# Substitutions in a minibinder against the flagellar export chaperone FlgN

The target is the flagellar export chaperone FlgN from Thiomicrospira.

Target sequence: MPVSHLNKLSLQLEQLGTGLTEFKDLLVQETSFLSNNDISSLNQITLKKQSLADNLEDQITTIQQIYPINFADLDNPELDNLPPEQRFQINKIANLSNQCFHLNRKNGMIIAALTSLNTELLNQLSPEESKVNLYGASGKTKKPDTKKTLGTA

Starting minibinder: SEEEEEEEDKKELKKLLKELAEAEKEFEELAKELKEVKKKLKDKDEDDDELIMLFFPLIIMTLLAAKKVDKKKPEILRVLQKRKKRAIKSQ

Here is the predicted structure of the unmutated complex.
Amino acid sequence: MPVSHLNKLSLQLEQLGTGLTEFKDLLVQETSFLSNNDISSLNQITLKKQSLADNLEDQITTIQQIYPINFADLDNPELDNLPPEQRFQINKIANLSNQCFHLNRKNGMIIAALTSLNTELLNQLSPEESKVNLYGASGKTKKPDTKKTLGTA
Amino acid sequence: SEEEEEEEDKKELKKLLKELAEAEKEFEELAKELKEVKKKLKDKDEDDDELIMLFFPLIIMTLLAAKKVDKKKPEILRVLQKRKKRAIKSQ
Repeated sequence: MPVSHLNKLSLQLEQLGTGLTEFKDLLVQETSFLSNNDISSLNQITLKKQSLADNLEDQITTIQQIYPINFADLDNPELDNLPPEQRFQINKIANLSNQCFHLNRKNGMIIAALTSLNTELLNQLSPEESKVNLYGASGKTKKPDTKKTLGTA
Repeated sequence: SEEEEEEEDKKELKKLLKELAEAEKEFEELAKELKEVKKKLKDKDEDDDELIMLFFPLIIMTLLAAKKVDKKKPEILRVLQKRKKRAIKSQ
């Protein structure tokens, strides 16, 4: 690969690493906003993440134009031709991407947990279902449906 | 009516959760594929070059999470909050 292409590749890889570091920071902030039910801040972070994702896609397209690699071909030895500097940059980016992946999964699990808690609260607030769920071993107010009416008569 | 609003919110929540689960399933399947690829490359005594091969799939998974699921998270919270407020108000 020509030295001029290597210099362009290093610049683009540095930009991509900066963008992924920013994306990681937004994912950490997202965890806090989810935990605090801060919908307004979450909407703002969502817009920032989408804008940043669009920029990252453009950067990846640019990198592929400079260093056209078939990333679907695992047996392609052309990847071994990169000098140590660019290989170090790519390994750093891969590590950042993995961190972003795990943070995104963590935030997804928080949504699932919040949904489960909401469902449980709504069951407890339902006069018939809440009484059945709360008093499964106890009181006569846990008569579901029309049986509640019969039970209190 | 409040009953119609609650049924609409339950339907919307179910749709949003289904879309989120489908996106998470895609990420899980890709993560399994990447793990198998990394295992194969280690068995062949390959080193840092295998991280180059994993580089773009991990970025793509991150970008897909941002584009496909990010708007759904605040909408899910909004619907959860709306249902909670309605249930408390009817106490």

All structures and binding changes here are computed predictions, not measurements.

## Step 1: leucine 58 to serine, alanine 66 to leucine

In the binder's second helix, Leu58 rests against target Ser97 and Asn98, and Ala66 against target Phe23. Should the binder carry both substitutions, its predicted affinity will fall, so the starting design remains the incumbent.

Leu66 keeps Phe23 and reaches target Asn104, but Ser58 makes no lasting contact, and binder Thr62 loses Phe23. Either lost surface at 58 or crowding at 66 could be responsible.

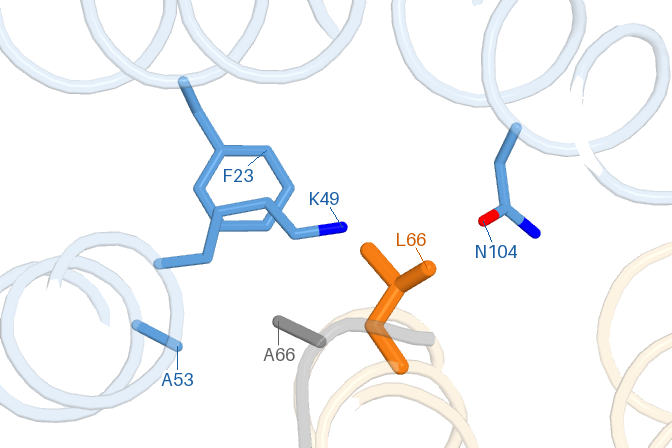
Alanine 66 to leucine near target Phe23 and Asn104, with the old side chain gray, the new one orange and target residues blue. These views use one predicted model apiece and draw its polar contacts as dashes; the text counts only contacts that most of the models share.

## Step 2: phenylalanine 55 to isoleucine, leucine 80 to tyrosine

Binder Phe55 sits among target Leu16, Ile90 and Ile93. Farther along the second helix, Leu80 meets target Leu114, Thr115 and Asn118. The binder bearing both substitutions is predicted to underperform the incumbent by a wide margin and is dropped.

No reliable binding arrangement emerges. Isoleucine may underfill the aromatic ring's hydrophobic site, or tyrosine may be too bulky at 80.

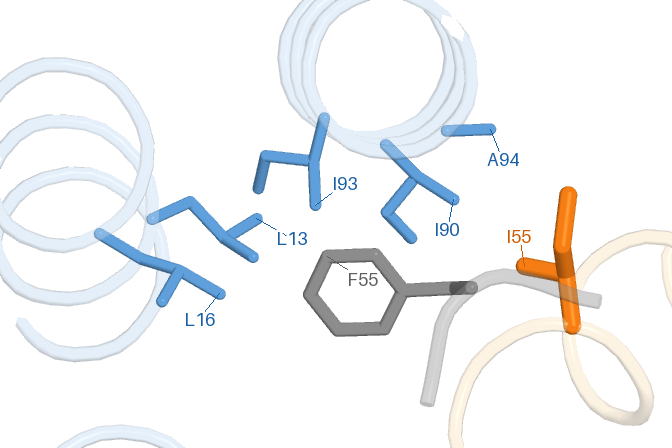
Phenylalanine 55 to isoleucine, with target Leu16, Ile90 and Ile93.

## Step 3: proline 74 to lysine

Pro74, in the binder's second helix, nestles against target Leu42 and Asn43. The lysine mutant should bind far less avidly than the incumbent, which stays.

The model cannot place this variant with confidence. A long, charged side chain probably suits this partly nonpolar spot poorly compared with proline's compact ring.

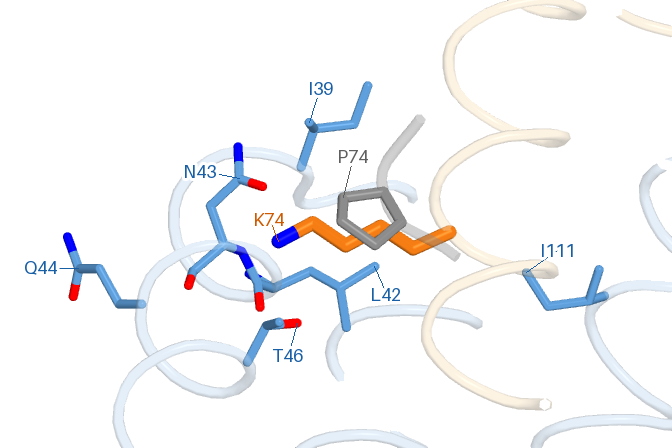
Proline 74 to lysine, overlaid on the earlier pose, with target Leu42, Asn43 and Thr46.

## Step 4: aspartate 70 to glutamine, glutamine 81 to tyrosine

In the second helix, binder Asp70 forms a salt bridge with target Lys49 but lies near the like-charged target Glu30. Binder Gln81 grazes target Asn37 and Ile39. For this variant, predicted binding deteriorates, and the incumbent stands.

Gln70 hydrogen-bonds to the backbone of target Asn104, and Tyr81 leans on Ile39. However, the Lys49 bridge disappears, as do those from binder Lys73 to Glu30 and binder Glu28 to target Arg105. Together these losses may outweigh the gains.

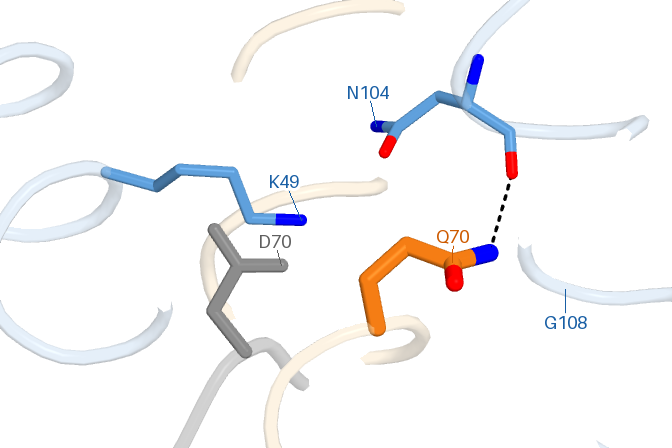
Aspartate 70 to glutamine, with the old binder overlaid on the new pose, near target Lys49 and Asn104.

## Step 5: proline 57 to glutamate

Binder Pro57, in the second helix, has no consistent partner on the target. Here is the prediction for the glutamate variant: it binds better, and it becomes the incumbent.

Glu57 hydrogen-bonds to target Gln64, and the binder settles into a different position. In its first helix, Phe27 reaches target Asn104 and Lys38 reaches target Ala94 and Asn95, though some second-helix contacts lapse. Proline lacks the amide hydrogen that helical bonding needs, so its removal may matter as much as the new bond.

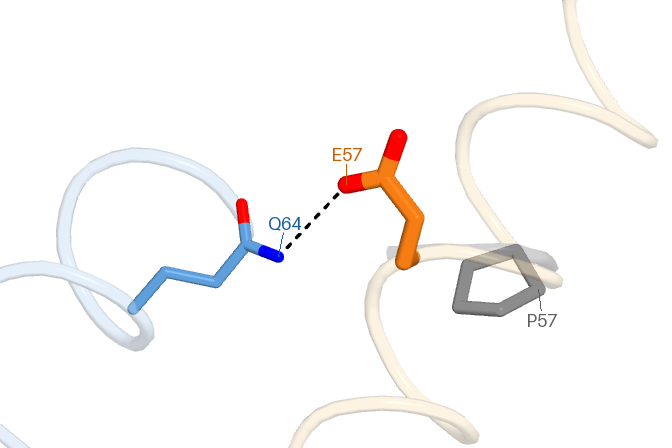
Proline 57 to glutamate, with the old binder overlaid on the new pose, beside target Gln64.

## Step 6: phenylalanine 56 to methionine, leucine 63 to arginine

In the second helix, binder Phe56 contacts target Leu13, Ile60, Ile63 and Gln64, while Leu63 contacts target Phe23 and Leu56. Should the binder carry both substitutions, its predicted affinity will fall sharply, so neither is kept.

The binder moves, leaving Met56 against target Phe71 and Arg63 in a salt bridge with target Glu57. Both original hydrophobic contacts are gone, and an exposed charge pair is probably poor compensation.

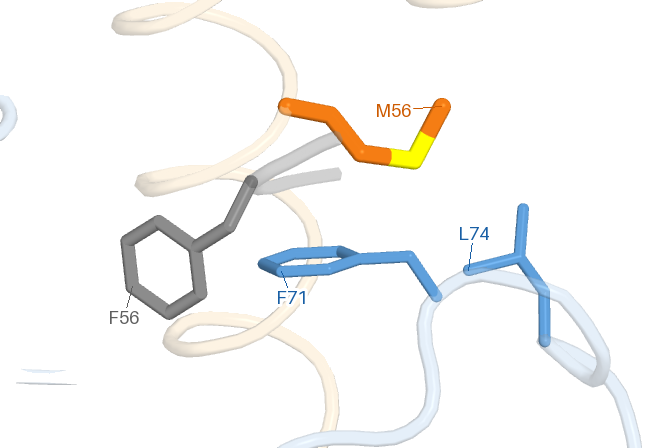
Phenylalanine 56 to methionine, with the old binder overlaid on the new pose, near target Phe71 and Leu74.

## Step 7: proline 74 to valine

Binder Pro74 still lies against target Leu42 and Asn43. The binder bearing valine is predicted to underperform the incumbent and is set aside.

Val74 touches target Thr46 instead, and farther along, binder Lys84 loses target Leu121. Since lysine also fares poorly, proline's shape or its effect on the helix probably matters, beyond its nonpolar character.

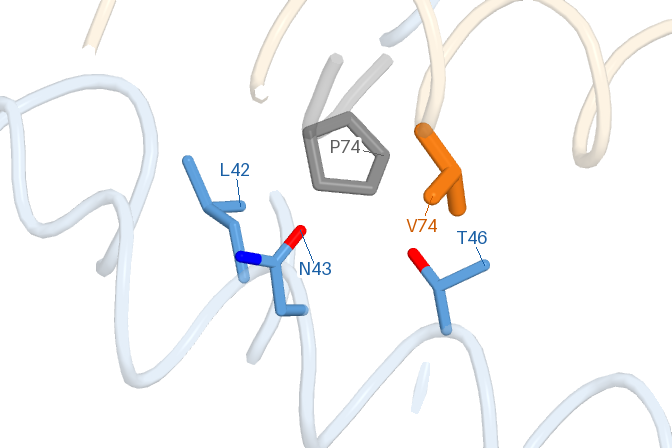
Proline 74 to valine, with target Leu42, Asn43 and Thr46.

## Step 8: leucine 80 to serine

Binder Leu80 lies against target Thr115 and Asn118, with a backbone hydrogen bond to the latter. The serine mutant should bind about as avidly as the incumbent, which is retained.

Ser80 hydrogen-bonds to Asn118, while binder Leu77 loses target Ile111. A polar contact apparently can stand in for leucine's bulk here.

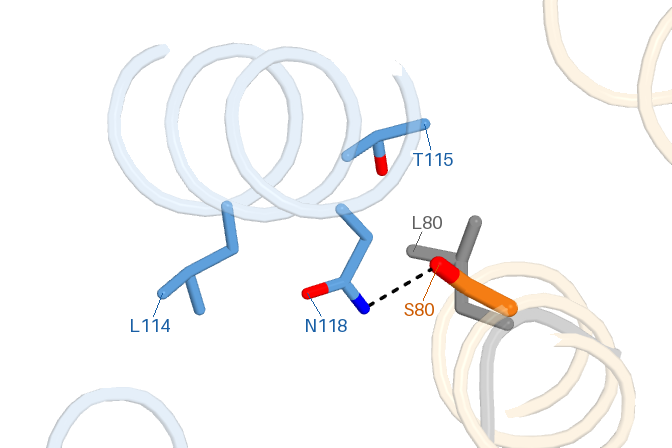
Leucine 80 to serine, with target Leu114, Thr115 and Asn118.

## Step 9: alanine 87 to glutamate

Near the end of the second helix, binder Ala87 touches target Leu125. For the glutamate variant, predicted binding deteriorates greatly, and the substitution is discarded.

Glu87 lies against target Leu122, where its charge has no partner, a likely penalty. Distant contacts also vanish, including the bond from binder Glu57 to target Gln64.

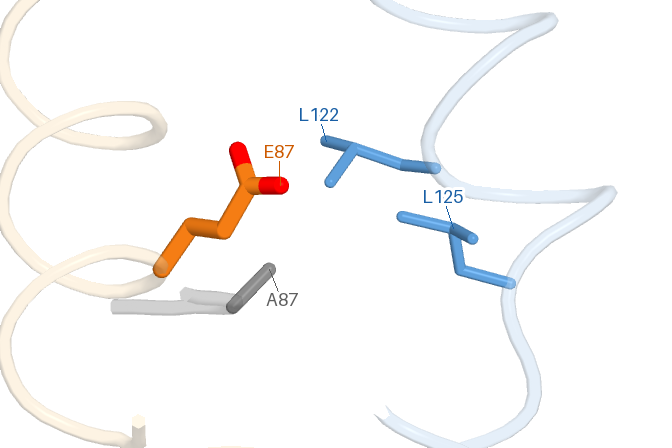
Alanine 87 to glutamate, with target Leu122 and Leu125.

## Step 10: threonine 62 to tyrosine, lysine 73 to isoleucine

In the second helix, binder Thr62 touches target Phe101. Binder Lys73, although close to target Lys49, forms a salt bridge with target Glu30, hydrogen-bonds to Asn104 and rests on Ile111. The forecast for this variant is weaker binding, so the incumbent stays.

Tyr62 spreads across target Phe23, Cys100, Phe101 and Asn104, but Ile73 retains only Ile111. Losing lysine's polar bonds may cost more than tyrosine adds, or the ring may crowd the interface.

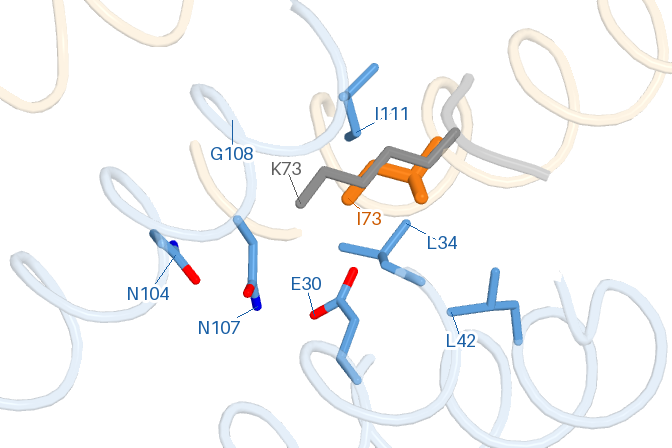
Lysine 73 to isoleucine, with target Glu30, Asn104 and Ile111.

## Step 11: lysine 35 to glutamine, isoleucine 59 to leucine

Binder Lys35, in the first helix, brushes target Asn98, and Ile59, in the second, meets target Ile60. Should the binder carry both substitutions, its predicted affinity will rise, making it the new incumbent.

Gln35 still only skims Asn98, while Leu59 keeps Ile60 and adds target Phe101. Binder Phe56 loses target Leu13, and binder Glu57 its bond to Gln64. Leucine's different branching may fit better and favors helices, but its share of the gain is not isolated.

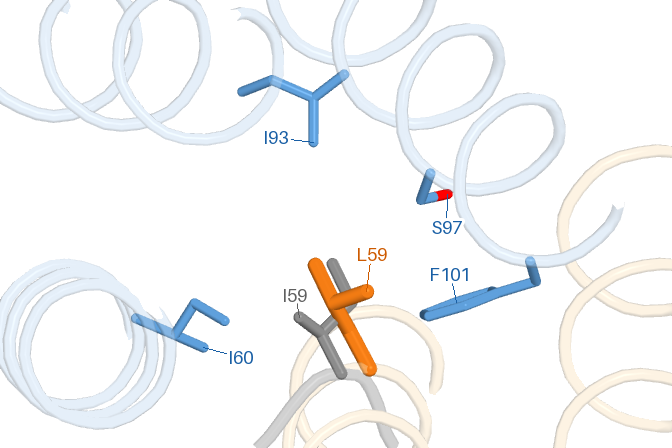
Isoleucine 59 to leucine, with target Ile60 and Phe101.

## Step 12: alanine 31 to histidine, leucine 64 to lysine

Binder Ala31, in the first helix, touches target Phe101, and Leu64, in the second, lies against target Glu57. The binder bearing both substitutions is predicted to outperform the incumbent and replaces it.

His31 keeps Phe101 and hydrogen-bonds to target Asn98. Lys64 keeps its contact with Glu57 and adds a salt bridge. Binder Asp47, in the connecting loop, also gains bonds to target Asn81 and Leu82. Both substitutions add a polar interaction while preserving an existing contact, so either may help.

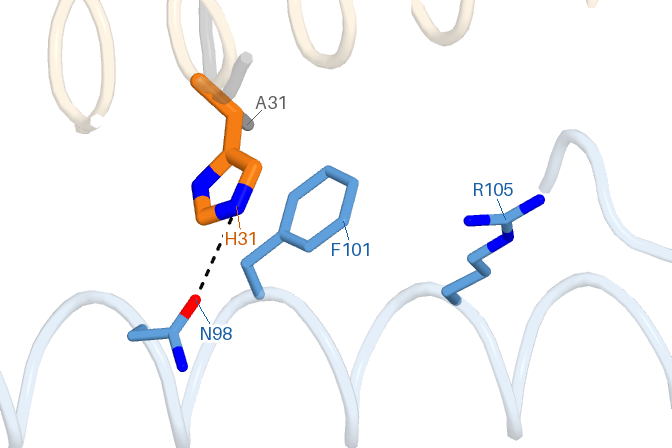
Alanine 31 to histidine, with target Asn98, Phe101 and Arg105.

## Step 13: isoleucine 60 to lysine

The binder's Ile60, in the second helix, touches the target's own Ile60. The lysine mutant should bind much as the incumbent does and is not adopted.

Lys60 preserves that contact, reaches target Glu57 and hydrogen-bonds to target Thr61 and Gln64. These bonds may merely replace ones otherwise made with water.

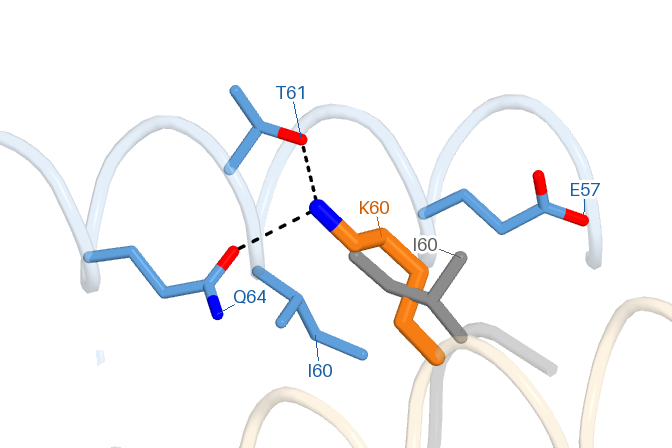
Isoleucine 60 to lysine, with target Glu57, Ile60, Thr61 and Gln64.

## Step 14: leucine 41 to isoleucine, aspartate 70 to serine

Binder Leu41, in the first helix, makes no regular target contact. Binder Asp70 still pairs with target Lys49 near Glu30. For this variant, predicted binding is essentially unchanged, and the incumbent remains.

Ile41 also stays clear, while Ser70 hydrogen-bonds to Lys49. Relief from Glu30's repulsion may offset the lost salt bridge. Unlike glutamine in step 4, serine keeps Lys49 engaged.

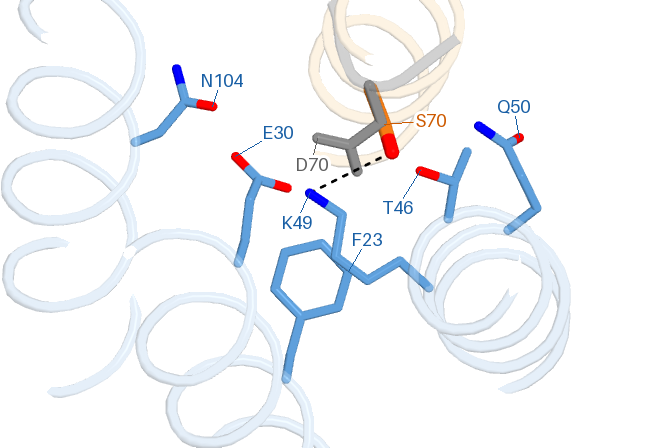
Aspartate 70 to serine, with target Glu30 and Lys49.

## Step 15: lysine 44 to glycine, leucine 80 to glutamine

Lys44, in the binder's loop, has no stable target partner, while binder Leu80 meets target Leu114, Thr115 and Asn118. The prediction here is about equal binding, so neither substitution is carried forward.

Gly44 makes no lasting contact either. Gln80 hydrogen-bonds to Thr115 and rests on Asn118, suggesting again that modest polar side chains suit this site.

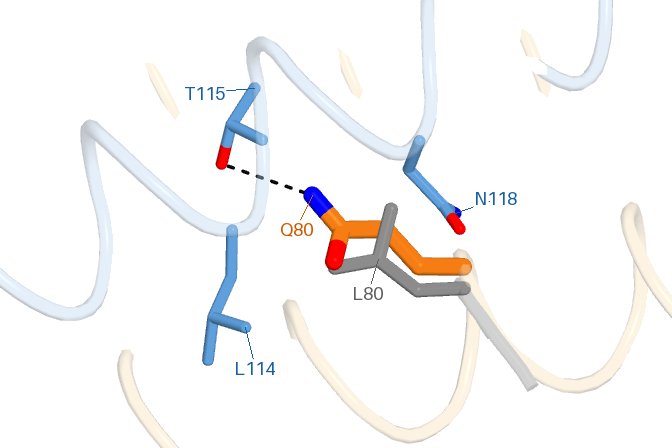
Leucine 80 to glutamine, with target Leu114, Thr115 and Asn118.

## Step 16: aspartate 48 to methionine, isoleucine 60 to lysine

Binder Asp48, in the loop, does not consistently reach the target, and binder Ile60 touches target Ile60. Should the binder carry both substitutions, its predicted affinity will hold steady, leaving the incumbent in place.

Lys60 repeats its earlier contacts. Met48 reaches target Asp80, but binder Asp47 loses target Asn81, Leu82 and Arg87, so the loop may simply trade interactions.

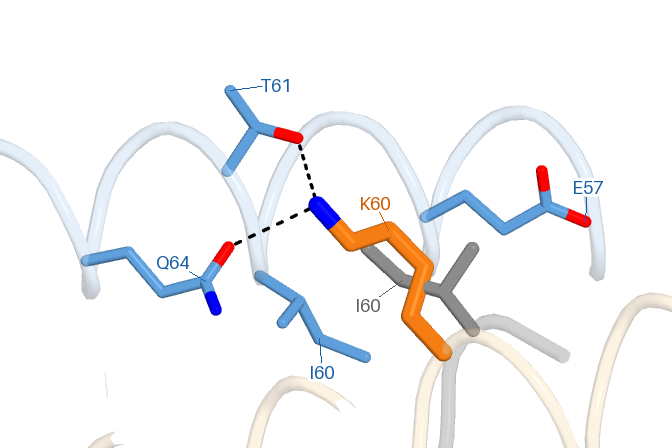
Isoleucine 60 to lysine, beside target Glu57, Ile60, Thr61 and Gln64.

## Step 17: lysine 42 to tyrosine, isoleucine 60 to lysine

Binder Lys42, in the first helix, lacks a regular target contact, while binder Ile60 again meets target Ile60. The binder bearing both substitutions is predicted to perform like the incumbent, which stays.

Tyr42 only grazes target Asn91, probably too lightly to matter. Lys60 again bonds to target Thr61 and Gln64 without evident benefit.

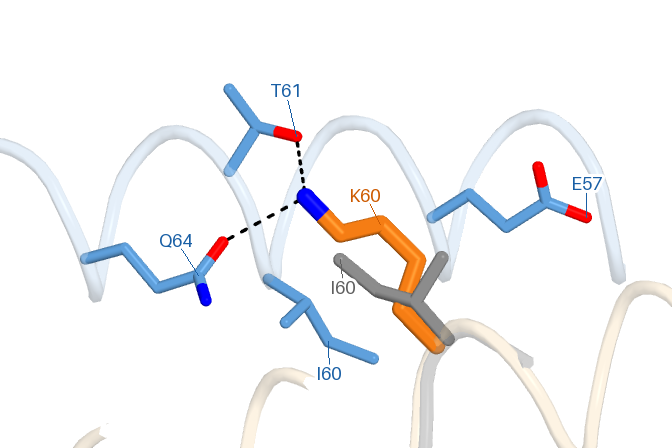
Isoleucine 60 to lysine, among target Glu57, Ile60, Thr61 and Gln64.

## The resulting design

The best design comes from step 12 and carries five substitutions: alanine 31 to histidine, lysine 35 to glutamine, proline 57 to glutamate, isoleucine 59 to leucine and leucine 64 to lysine. It is predicted to bind far better than the starting design, with a confidently modelled interface.

Final sequence: SEEEEEEEDKKELKKLLKELAEAEKEFEELHKELQEVKKKLKDKDEDDDELIMLFFELLIMTLKAAKKVDKKKPEILRVLQKRKKRAIKSQ

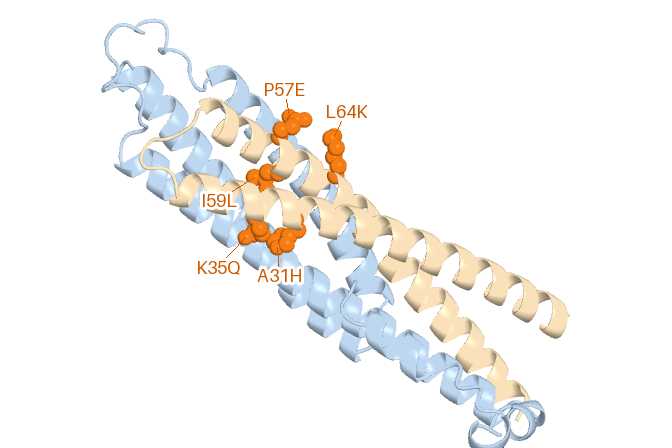
The final complex, with the target pale blue, the binder pale orange and side chains that differ from the start as orange spheres.

## What FlgN wants from a binder

The predictions favor a hydrophobic center on the binder's second helix: aromatic rings at 55 and 56 against target Ile90, Ile93, Leu13 and Ile60, with leucines at 59 and 63. Much of this evidence comes from paired substitutions, so individual contributions remain uncertain.

Around that center, they favor polar side chains with matching partners: binder Glu57 for target Gln64, Lys64 for target Glu57, Lys73 for target Glu30, and His31 for target Asn98 and Phe101. Position 70 accepts aspartate or serine facing target Lys49. Position 60 accepts isoleucine or lysine, and position 80 leucine, serine or glutamine.

The predictions argue against proline at 57, yet against replacing it with lysine or valine at 74. They also disfavor glutamate at 87, where alanine suits the target's leucines, and giving up central hydrophobic contacts for a surface salt bridge. Extra hydrogen bonds alone do not ensure better predicted binding.